# Editing a nanobody against an Oscillospiraceae RNA-binding protein

The target was an RNA-binding protein from Oscillospiraceae, or possibly one domain of it.

Target sequence: MAKKKEEAKALLYKGRQLVKRGNVIIYGDACDKYYLRMTILKTKMVEDVEVATYIYIELISSADDKTVKKAERQDMYEALDIGGFWLEEALGAN

Starting nanobody (VHH): QVQLVESGGGSVQAGGSLRLSCAASGSTLSIFRMGWFRQAPGKEREGVAALDRLLGTTYYANSVKGRFTVSLDNAKNTVYLQMNSLKPEDTALYYCAAGSLFTRYPLLPEKYDYWGQGTQVTVSA

Here is the predicted structure of the unmutated complex.
Amino acid sequence: MAKKKEEAKALLYKGRQLVKRGNVIIYGDACDKYYLRMTILKTKMVEDVEVATYIYIELISSADDKTVKKAERQDMYEALDIGGFWLEEALGAN
Amino acid sequence: QVQLVESGGGSVQAGGSLRLSCAASGSTLSIFRMGWFRQAPGKEREGVAALDRLLGTTYYANSVKGRFTVSLDNAKNTVYLQMNSLKPEDTALYYCAAGSLFTRYPLLPEKYDYWGQGTQVTVSA
């Protein structure tokens, strides 16, 4: 009997690809100049639901995969808001 | 555009179980949250259960916790609501809803963009 690993499904958030694999979420496209990486580092149970409570956020240059901005947040909604703002700002500059 | 089709409603005696299904079609990759809502005659539509497609997080109204379970089959783009230990006060028209927002307010109907036609659930004493 084989265990089937669930594949992360690509979603489109505000027109950009958002993919979760394990505890890592990639937002954007590596073919663009920048993409966002969010890493869920801590969770806790809230009313029997596992909730992300510490997220490391990185704006990454696709040319060399170097982190050009980083932050930490305790709320996934805030992490995506801030990271999304970084990504749009970075991709709006030519 | 997203279309939502509910099924599985019906009549059952108190203590019984029903399973609702909601199949989504169209631009489903933009759906971040799917939820179940209900409306009894003379009452406002209220959130019952919801599921975040990115994180897998589930949310429940206090009145249904421990009795209802929301789940998702990503391969079929179908969300389910398993309703156990049904009570007459669960009688309502049940709606499936889908939203494209990543929001902290999963049981507020105004946070959802797409709605099904509804399926009736009737629980007799």

The site spanned strands around target Leu11, Tyr13, Leu18 and Val49 and a helical stretch around Tyr77, with Lys9, Lys20, Glu47 and Asp75 supplying charges. Numbering is sequential along each chain and follows no antibody scheme. Edits always refer to the binder. All structures and outcomes were computed, and none was checked by experiment.

## 1. Thr57Leu

In CDR2, Thr57 rested against target Val49. Thr57Leu was evaluated for its effect on binding, and the prediction was unfavorable. The mutant had no reliable docked position, so no contacts could explain the result. The starting design remained the current lead.

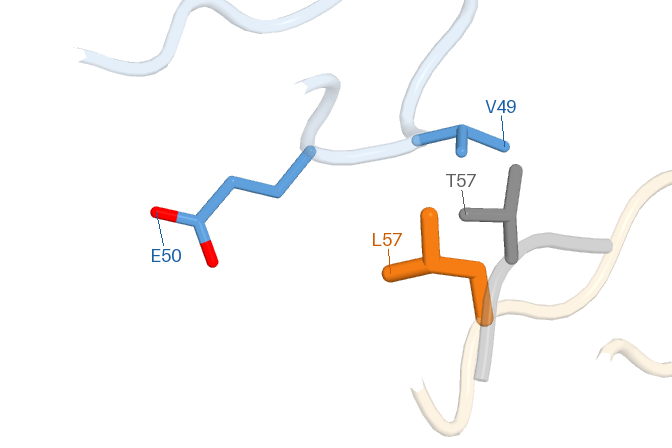
Thr57Leu near target Val49 and Glu50, with the old side chain gray, the new one orange and target residues blue. Each close-up shows one of several predicted models, with close polar atoms joined by dashes; only those that persist from model to model count as bonds in the text.

## 2. Phe32Leu and Gly56Asp

Phe32 in CDR1 lay against target Leu11, Tyr13 and Leu18, while Gly56 in CDR2 had no consistent partner. The pair seemed to leave predicted affinity higher, and this mutant became the current lead.

Leu32 kept target Leu11 and Tyr13 but gave up Leu18, and Asp56 made no lasting contact. Binder Leu54 newly reached target Lys20. A smaller hydrophobe may have let the neighboring loop settle, though neither edit was tested alone.

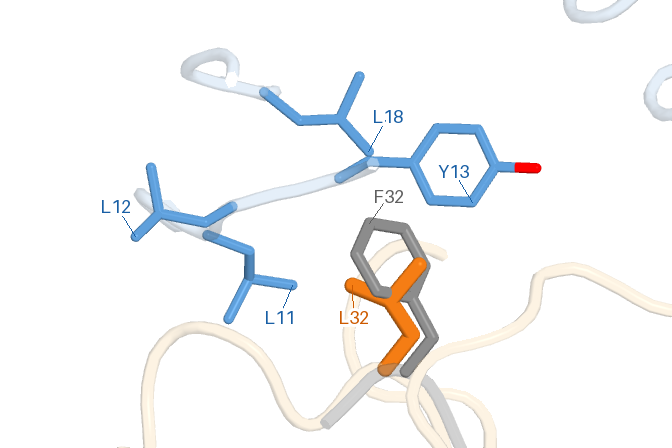
Phe32Leu beside target Leu11, Leu12, Tyr13 and Leu18.

## 3. Arg53Tyr and Thr103Val

Arg53 in CDR2 leaned on target Leu11, and Thr103 in CDR3 made a backbone hydrogen bond to target Tyr77. The mutant looked like a worse binder than the current lead in the model and was dropped.

Both contacts survived, while binder Arg33 lost a hydrogen bond to target Tyr77. The edited residues' own contacts did not explain the decline.

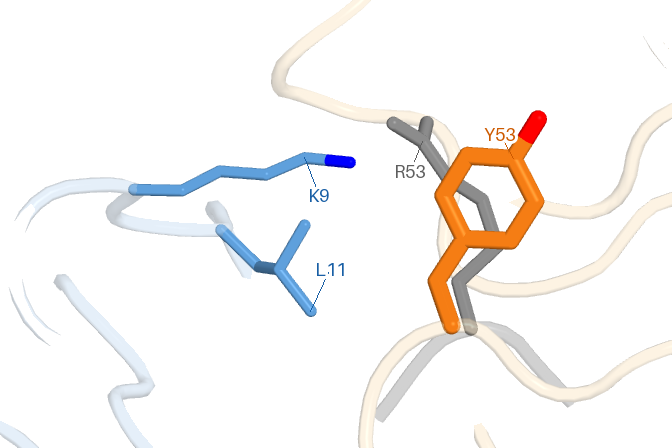
Arg53Tyr beside target Lys9 and Leu11.

## 4. Leu55Gln

Leu55 in CDR2 sat against target Lys20. For this binder, Leu55Gln was predicted to hinder binding and was not kept.

Gln55 touched target Met76 instead. Binder Arg53 gained a backbone hydrogen bond to target Lys9, and binder Arg33 lost its bond to target Tyr77. A polar amide probably suited these largely nonpolar surroundings less well than leucine.

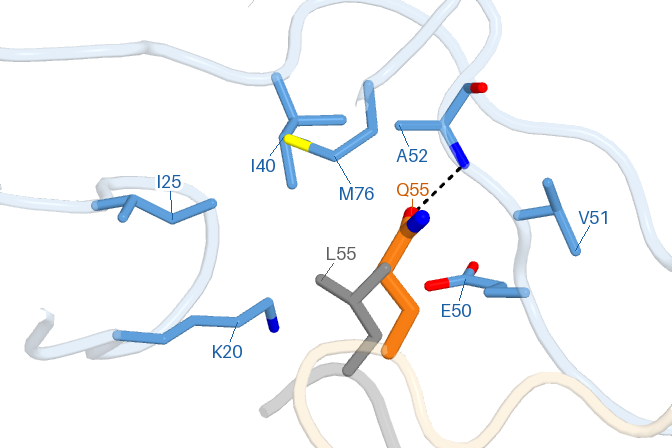
Leu55Gln among target residues including Lys20, Ile25, Val51 and Met76.

## 5. Thr58Asp and Arg104Asn

Thr58 in CDR2 grazed target Val49. Arg104 in CDR3 formed a salt bridge with target Asp75 and lay against Tyr77. With both edits, modelled binding dropped, and the current lead stood.

No dependable complex emerged. Short, neutral asparagine cannot form that salt bridge, a plausible cause, although Asp58 may also have contributed.

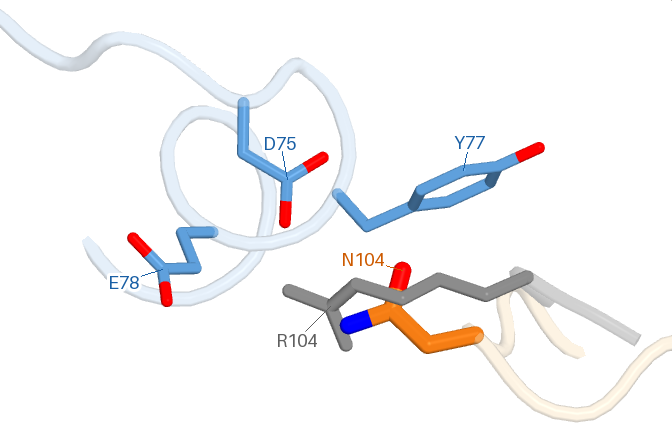
Arg104Asn near target Asp75, Tyr77 and Glu78.

## 6. Leu101Ser

Leu101 in CDR3 only brushed target Tyr13. The computed call on Leu101Ser was favorable, making this mutant the current lead.

Ser101 was just as peripheral, and binder Arg33 lost its hydrogen bond to target Tyr77, so that bond appeared dispensable. The contacts did not account for the gain. Perhaps a small polar residue suited a spot where leucine buried little.

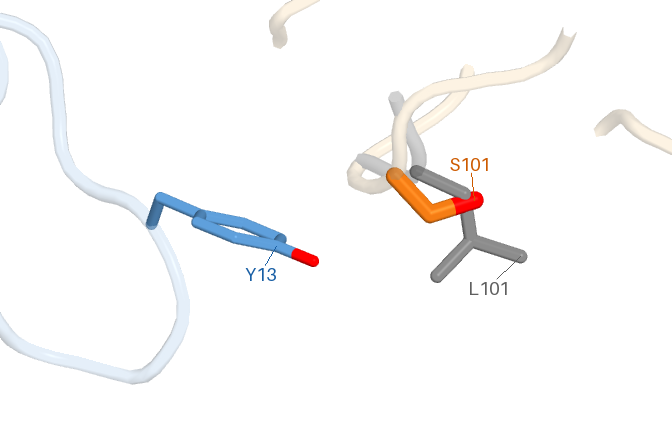
Leu101Ser beside target Tyr13.

## 7. Arg104Ile

Binder Arg104 still paired with target Asp75 and rested on Tyr77. Arg104Ile appeared to leave predicted affinity far lower and was discarded.

Ile104 retained the Tyr77 contact but not the salt bridge. As a lone edit, it suggested that hydrophobic contact here could not replace arginine's reach and positive charge.

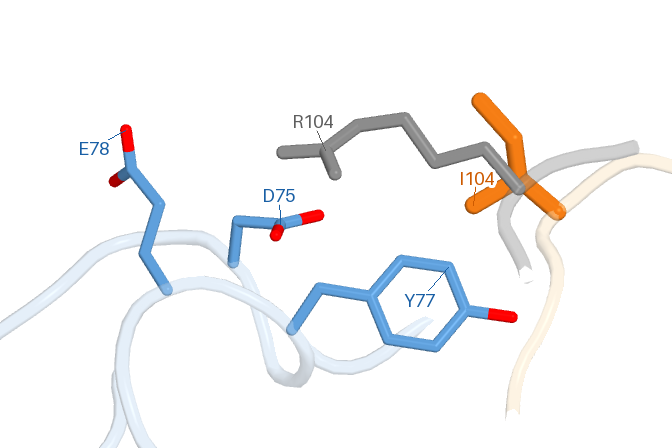
Arg104Ile near target Asp75, Tyr77 and Glu78.

## 8. Thr57Leu and Pro106Leu

Thr57 touched target Val49, whereas Pro106 in CDR3 had no regular partner. In the model, the mutant looked neither better nor worse than the current lead, which was retained.

Leu57 stayed on target Val49, and Leu106 found no stable contact. Binder Asp52 gained a hydrogen bond to target Tyr77, and binder Leu55 and Phe102 reached target Met76. Meanwhile, Phe102 left target Leu18, and binder Thr103 lost its backbone bond to Tyr77. These shifts may have cancelled out. Unlike in mutant 1, leucine at 57 seemed tolerated.

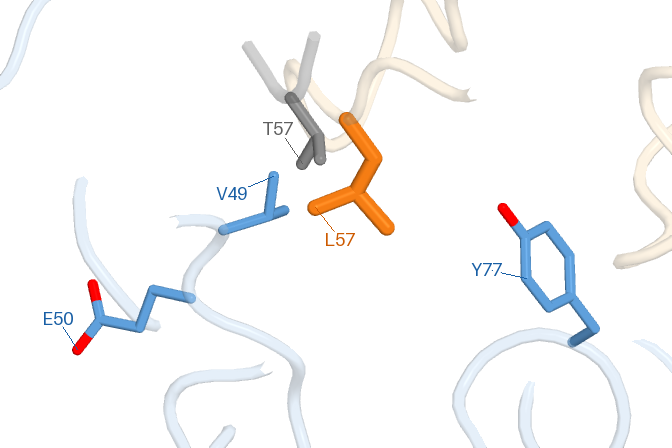
Thr57Leu near target Val49, Glu50 and Tyr77.

## 9. Leu29Arg and Arg53Ile

Leu29 in CDR1 lay against target Leu12, their backbones hydrogen bonded, and Arg53 touched target Leu11. The pair was predicted to be binding-neutral and was not carried forward.

Arg29 preserved both interactions and added a hydrogen bond to the backbone of target Ala10. Ile53 still touched Leu11. Backbone pairing and nonpolar contact can survive side-chain swaps, which may explain the tolerance.

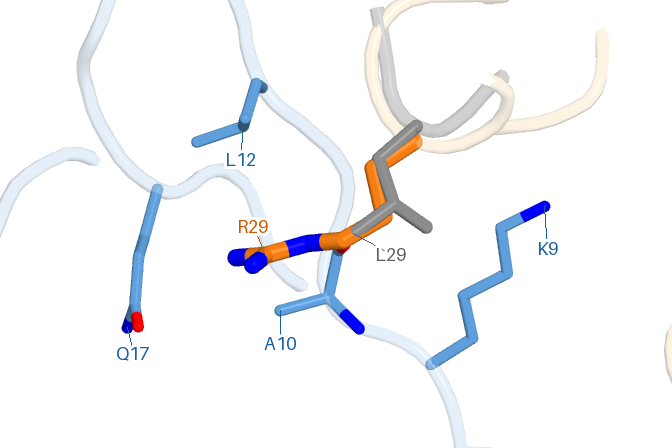
Leu29Arg near target Lys9, Ala10, Leu12 and Gln17.

## 10. Leu29Tyr and Ser30Asp

Leu29 held target Leu12 through backbone and side chain, while its CDR1 neighbor Ser30 skimmed the same residue. Modelled binding fell steeply with these edits, and both were dropped.

Tyr29 kept those interactions and also reached target Ala10, and Asp30 remained marginal. The contacts showed no obvious cause. A carboxylate beside nonpolar Leu12 or the bulk of the new ring could have been costly.

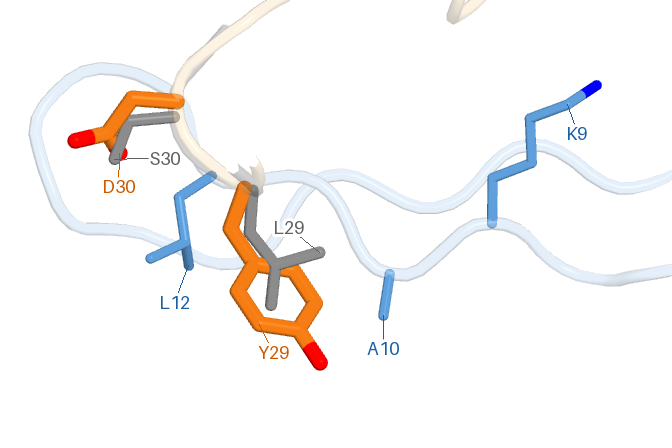
Leu29Tyr and Ser30Asp near target Lys9, Ala10 and Leu12.

## 11. Leu54Phe and Thr57Leu

In CDR2, Leu54 nestled against target Leu18, Lys20 and Ile25, and Thr57 against Val49. The predicted effect on binding was favorable, and both edits entered the current lead.

Phe54 kept its predecessor's partners and added target Lys9, Leu11 and Val19, while Leu57 remained on Val49. Binder Leu55 moved from target Lys20 to Met76 and Tyr77, and binder Arg53 gained a backbone hydrogen bond to target Lys9. The ring probably covered the hydrophobic strand surface more fully, though its contribution was not isolated.

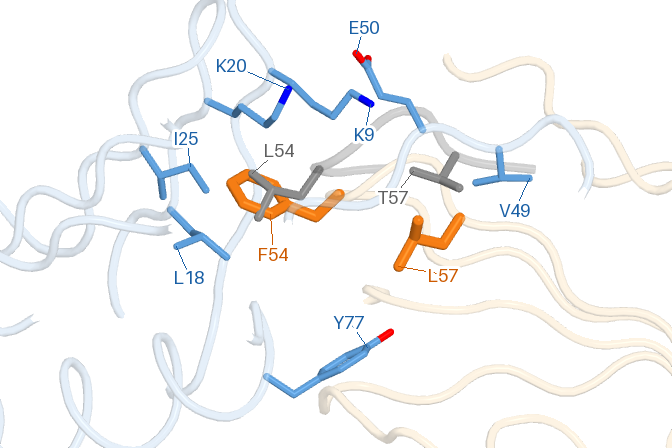
Leu54Phe and Thr57Leu with target residues including Lys9, Leu18, Lys20, Ile25 and Val49.

## 12. Phe54Pro and Thr103Phe

Phe54 covered the patch around target Leu11, Leu18 and Ile25, while Thr103 by now only grazed target Tyr77. The pair seemed to leave computed affinity far lower and was set aside.

The mutant could not be placed on the target with confidence. Proline may have stripped away the ring's packing and distorted CDR2, or Phe103 may have crowded CDR3.

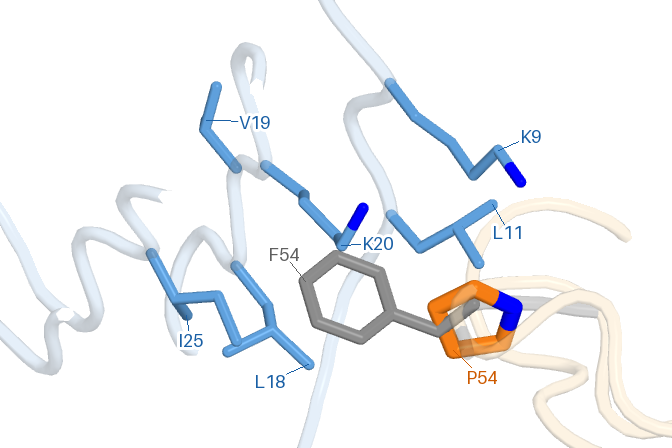
Phe54Pro laid onto the earlier design's pose, near target Lys9, Leu11, Leu18, Val19, Lys20 and Ile25.

## 13. Arg33Gly

Arg33 in CDR1 no longer had a consistent target contact. The Arg33Gly mutant looked like a worse binder in the prediction, so arginine stayed.

Gly33 had no partner either, leaving the decline unexplained by contacts. Glycine may have loosened the loop or removed support for its neighbors.

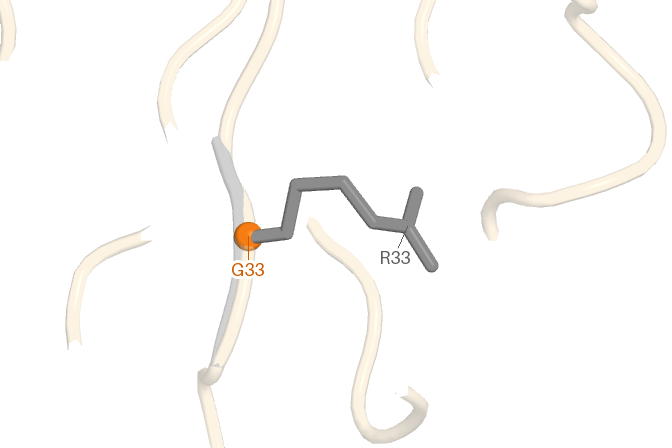
Arg33Gly, with no target residue close enough to be drawn.

## 14. Ser30Thr and Leu57Tyr

Ser30 made slight contact with target Leu12, and Leu57 rested on target Val49. Together, the edits were predicted to help binding, and the mutant became the current lead.

Thr30 now packed against Leu12, plausibly through its added methyl group. Tyr57 spanned target Val49, Val51 and Tyr77 and hydrogen bonded to the backbone of target Ala52. Binder Asp52 also gained a bond to target Tyr77. A hydroxyl-tipped ring seemed well suited to nonpolar side chains beside an accessible backbone, although the edits' shares could not be separated.

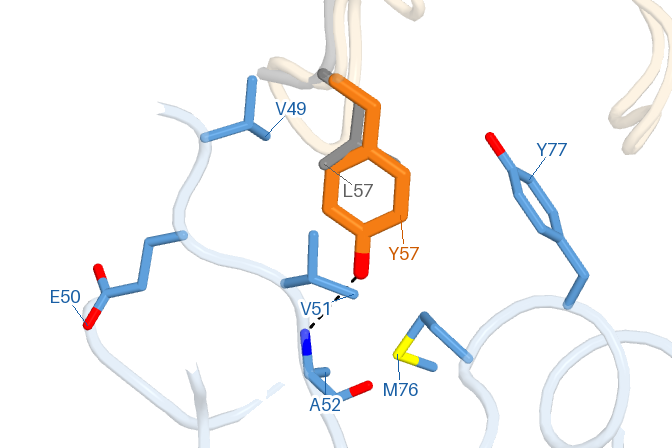
Leu57Tyr among target Val49, Glu50, Val51, Ala52, Met76 and Tyr77.

## 15. Asp56Glu and Phe102Tyr

Asp56 had by now formed a salt bridge with target Lys9. Phe102 in CDR3 sat among target Tyr13, Leu18, Tyr77 and Leu80. With both changed, binding dropped sharply in the model, and the current lead was kept.

Glu56 preserved the salt bridge and packed against Lys9, but Tyr102 lost Leu18. Binder Thr30 also left target Leu12, and binder Arg53 lost its backbone bond to Lys9. The hydroxyl may have fitted poorly in this hydrophobic pocket, or the longer acid may have displaced CDR2.

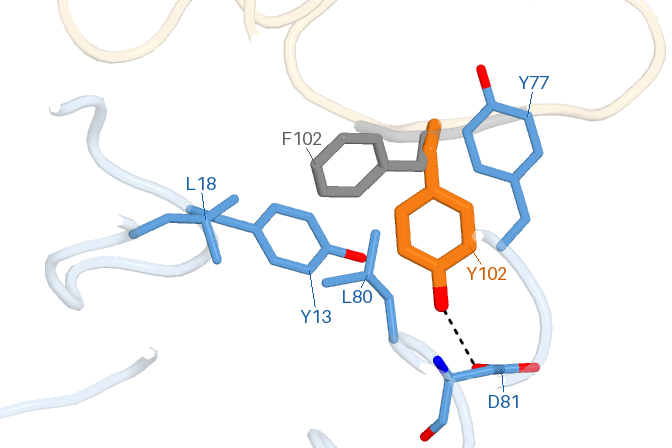
Phe102Tyr among target Tyr13, Leu18, Tyr77, Leu80 and Asp81.

## 16. Ser101Met and Phe102Ile

Ser101 lightly touched target Tyr13, next to Phe102 in its pocket. The computed call on this pair was strongly unfavorable, and neither edit was kept.

Met101 reached target Lys14, while Ile102 held Tyr13, Tyr77 and Leu80 but lost Leu18. Binder Thr30 and Asp52 lost their respective contacts with target Leu12 and Tyr77. Isoleucine probably underfilled the pocket, though renewed bulk at 101 could also have hurt.

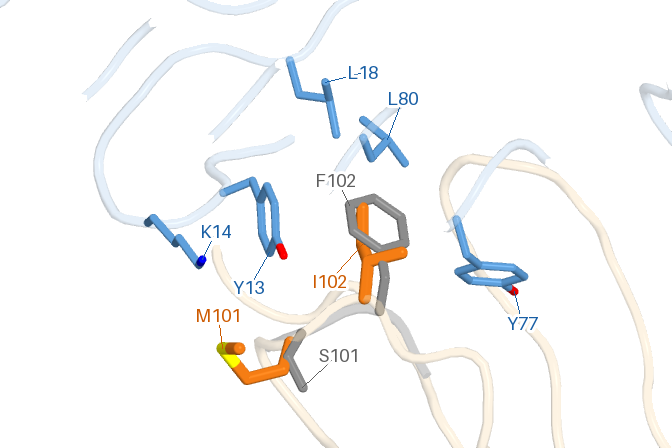
Ser101Met and Phe102Ile near target Tyr13, Lys14, Leu18, Tyr77 and Leu80.

## What this target wants

Mutant 14 was the best design overall, carrying Ser30Thr, Phe32Leu, Leu54Phe, Gly56Asp, Thr57Tyr and Leu101Ser. Its interface was confidently modelled, and its predicted binding was far better than the starting design's.

Final sequence: QVQLVESGGGSVQAGGSLRLSCAASGSTLTILRMGWFRQAPGKEREGVAALDRFLDYTYYANSVKGRFTVSLDNAKNTVYLQMNSLKPEDTALYYCAAGSSFTRYPLLPEKYDYWGQGTQVTVSA

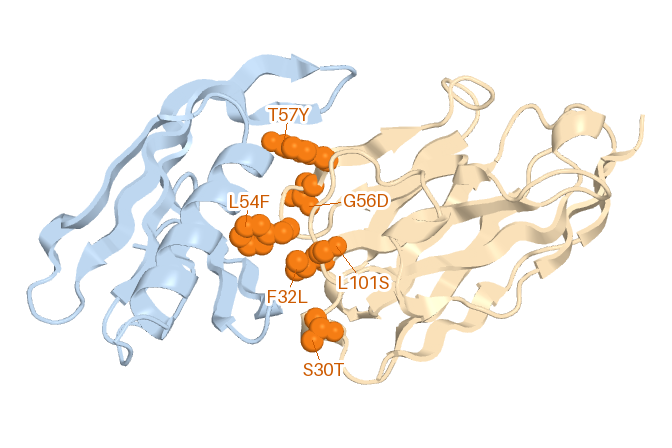
The final complex, with the target pale blue, the binder pale orange and side chains that differ from the start as orange spheres.

The predictions favored aromatic residues on the target's hydrophobic surfaces: binder Phe54 over target Leu11, Leu18 and Ile25, Tyr57 along Val49 and Val51, and Phe102 between Tyr13, Leu18, Tyr77 and Leu80. Smaller binder residues filled in, with Thr30 on target Leu12, Leu32 on Leu11 and Tyr13, and Leu55 on Met76 and Tyr77.

Among polar contacts, binder Arg104 opposite target Asp75 had the clearest support. The final model also paired binder Asp56 with target Lys9 and framework Lys65 with target Glu47. Binder Asp52 and Tyr59 hydrogen bonded to target Tyr77, and the backbone of binder Leu29 to that of target Leu12.

The predictions favored a small polar residue at binder position 101 and argued against isoleucine at 104, glutamine at 55 and glycine at 33. Replacing Phe54 or Phe102, or combining Tyr29 with Asp30, also looked risky, though that evidence came only from paired edits.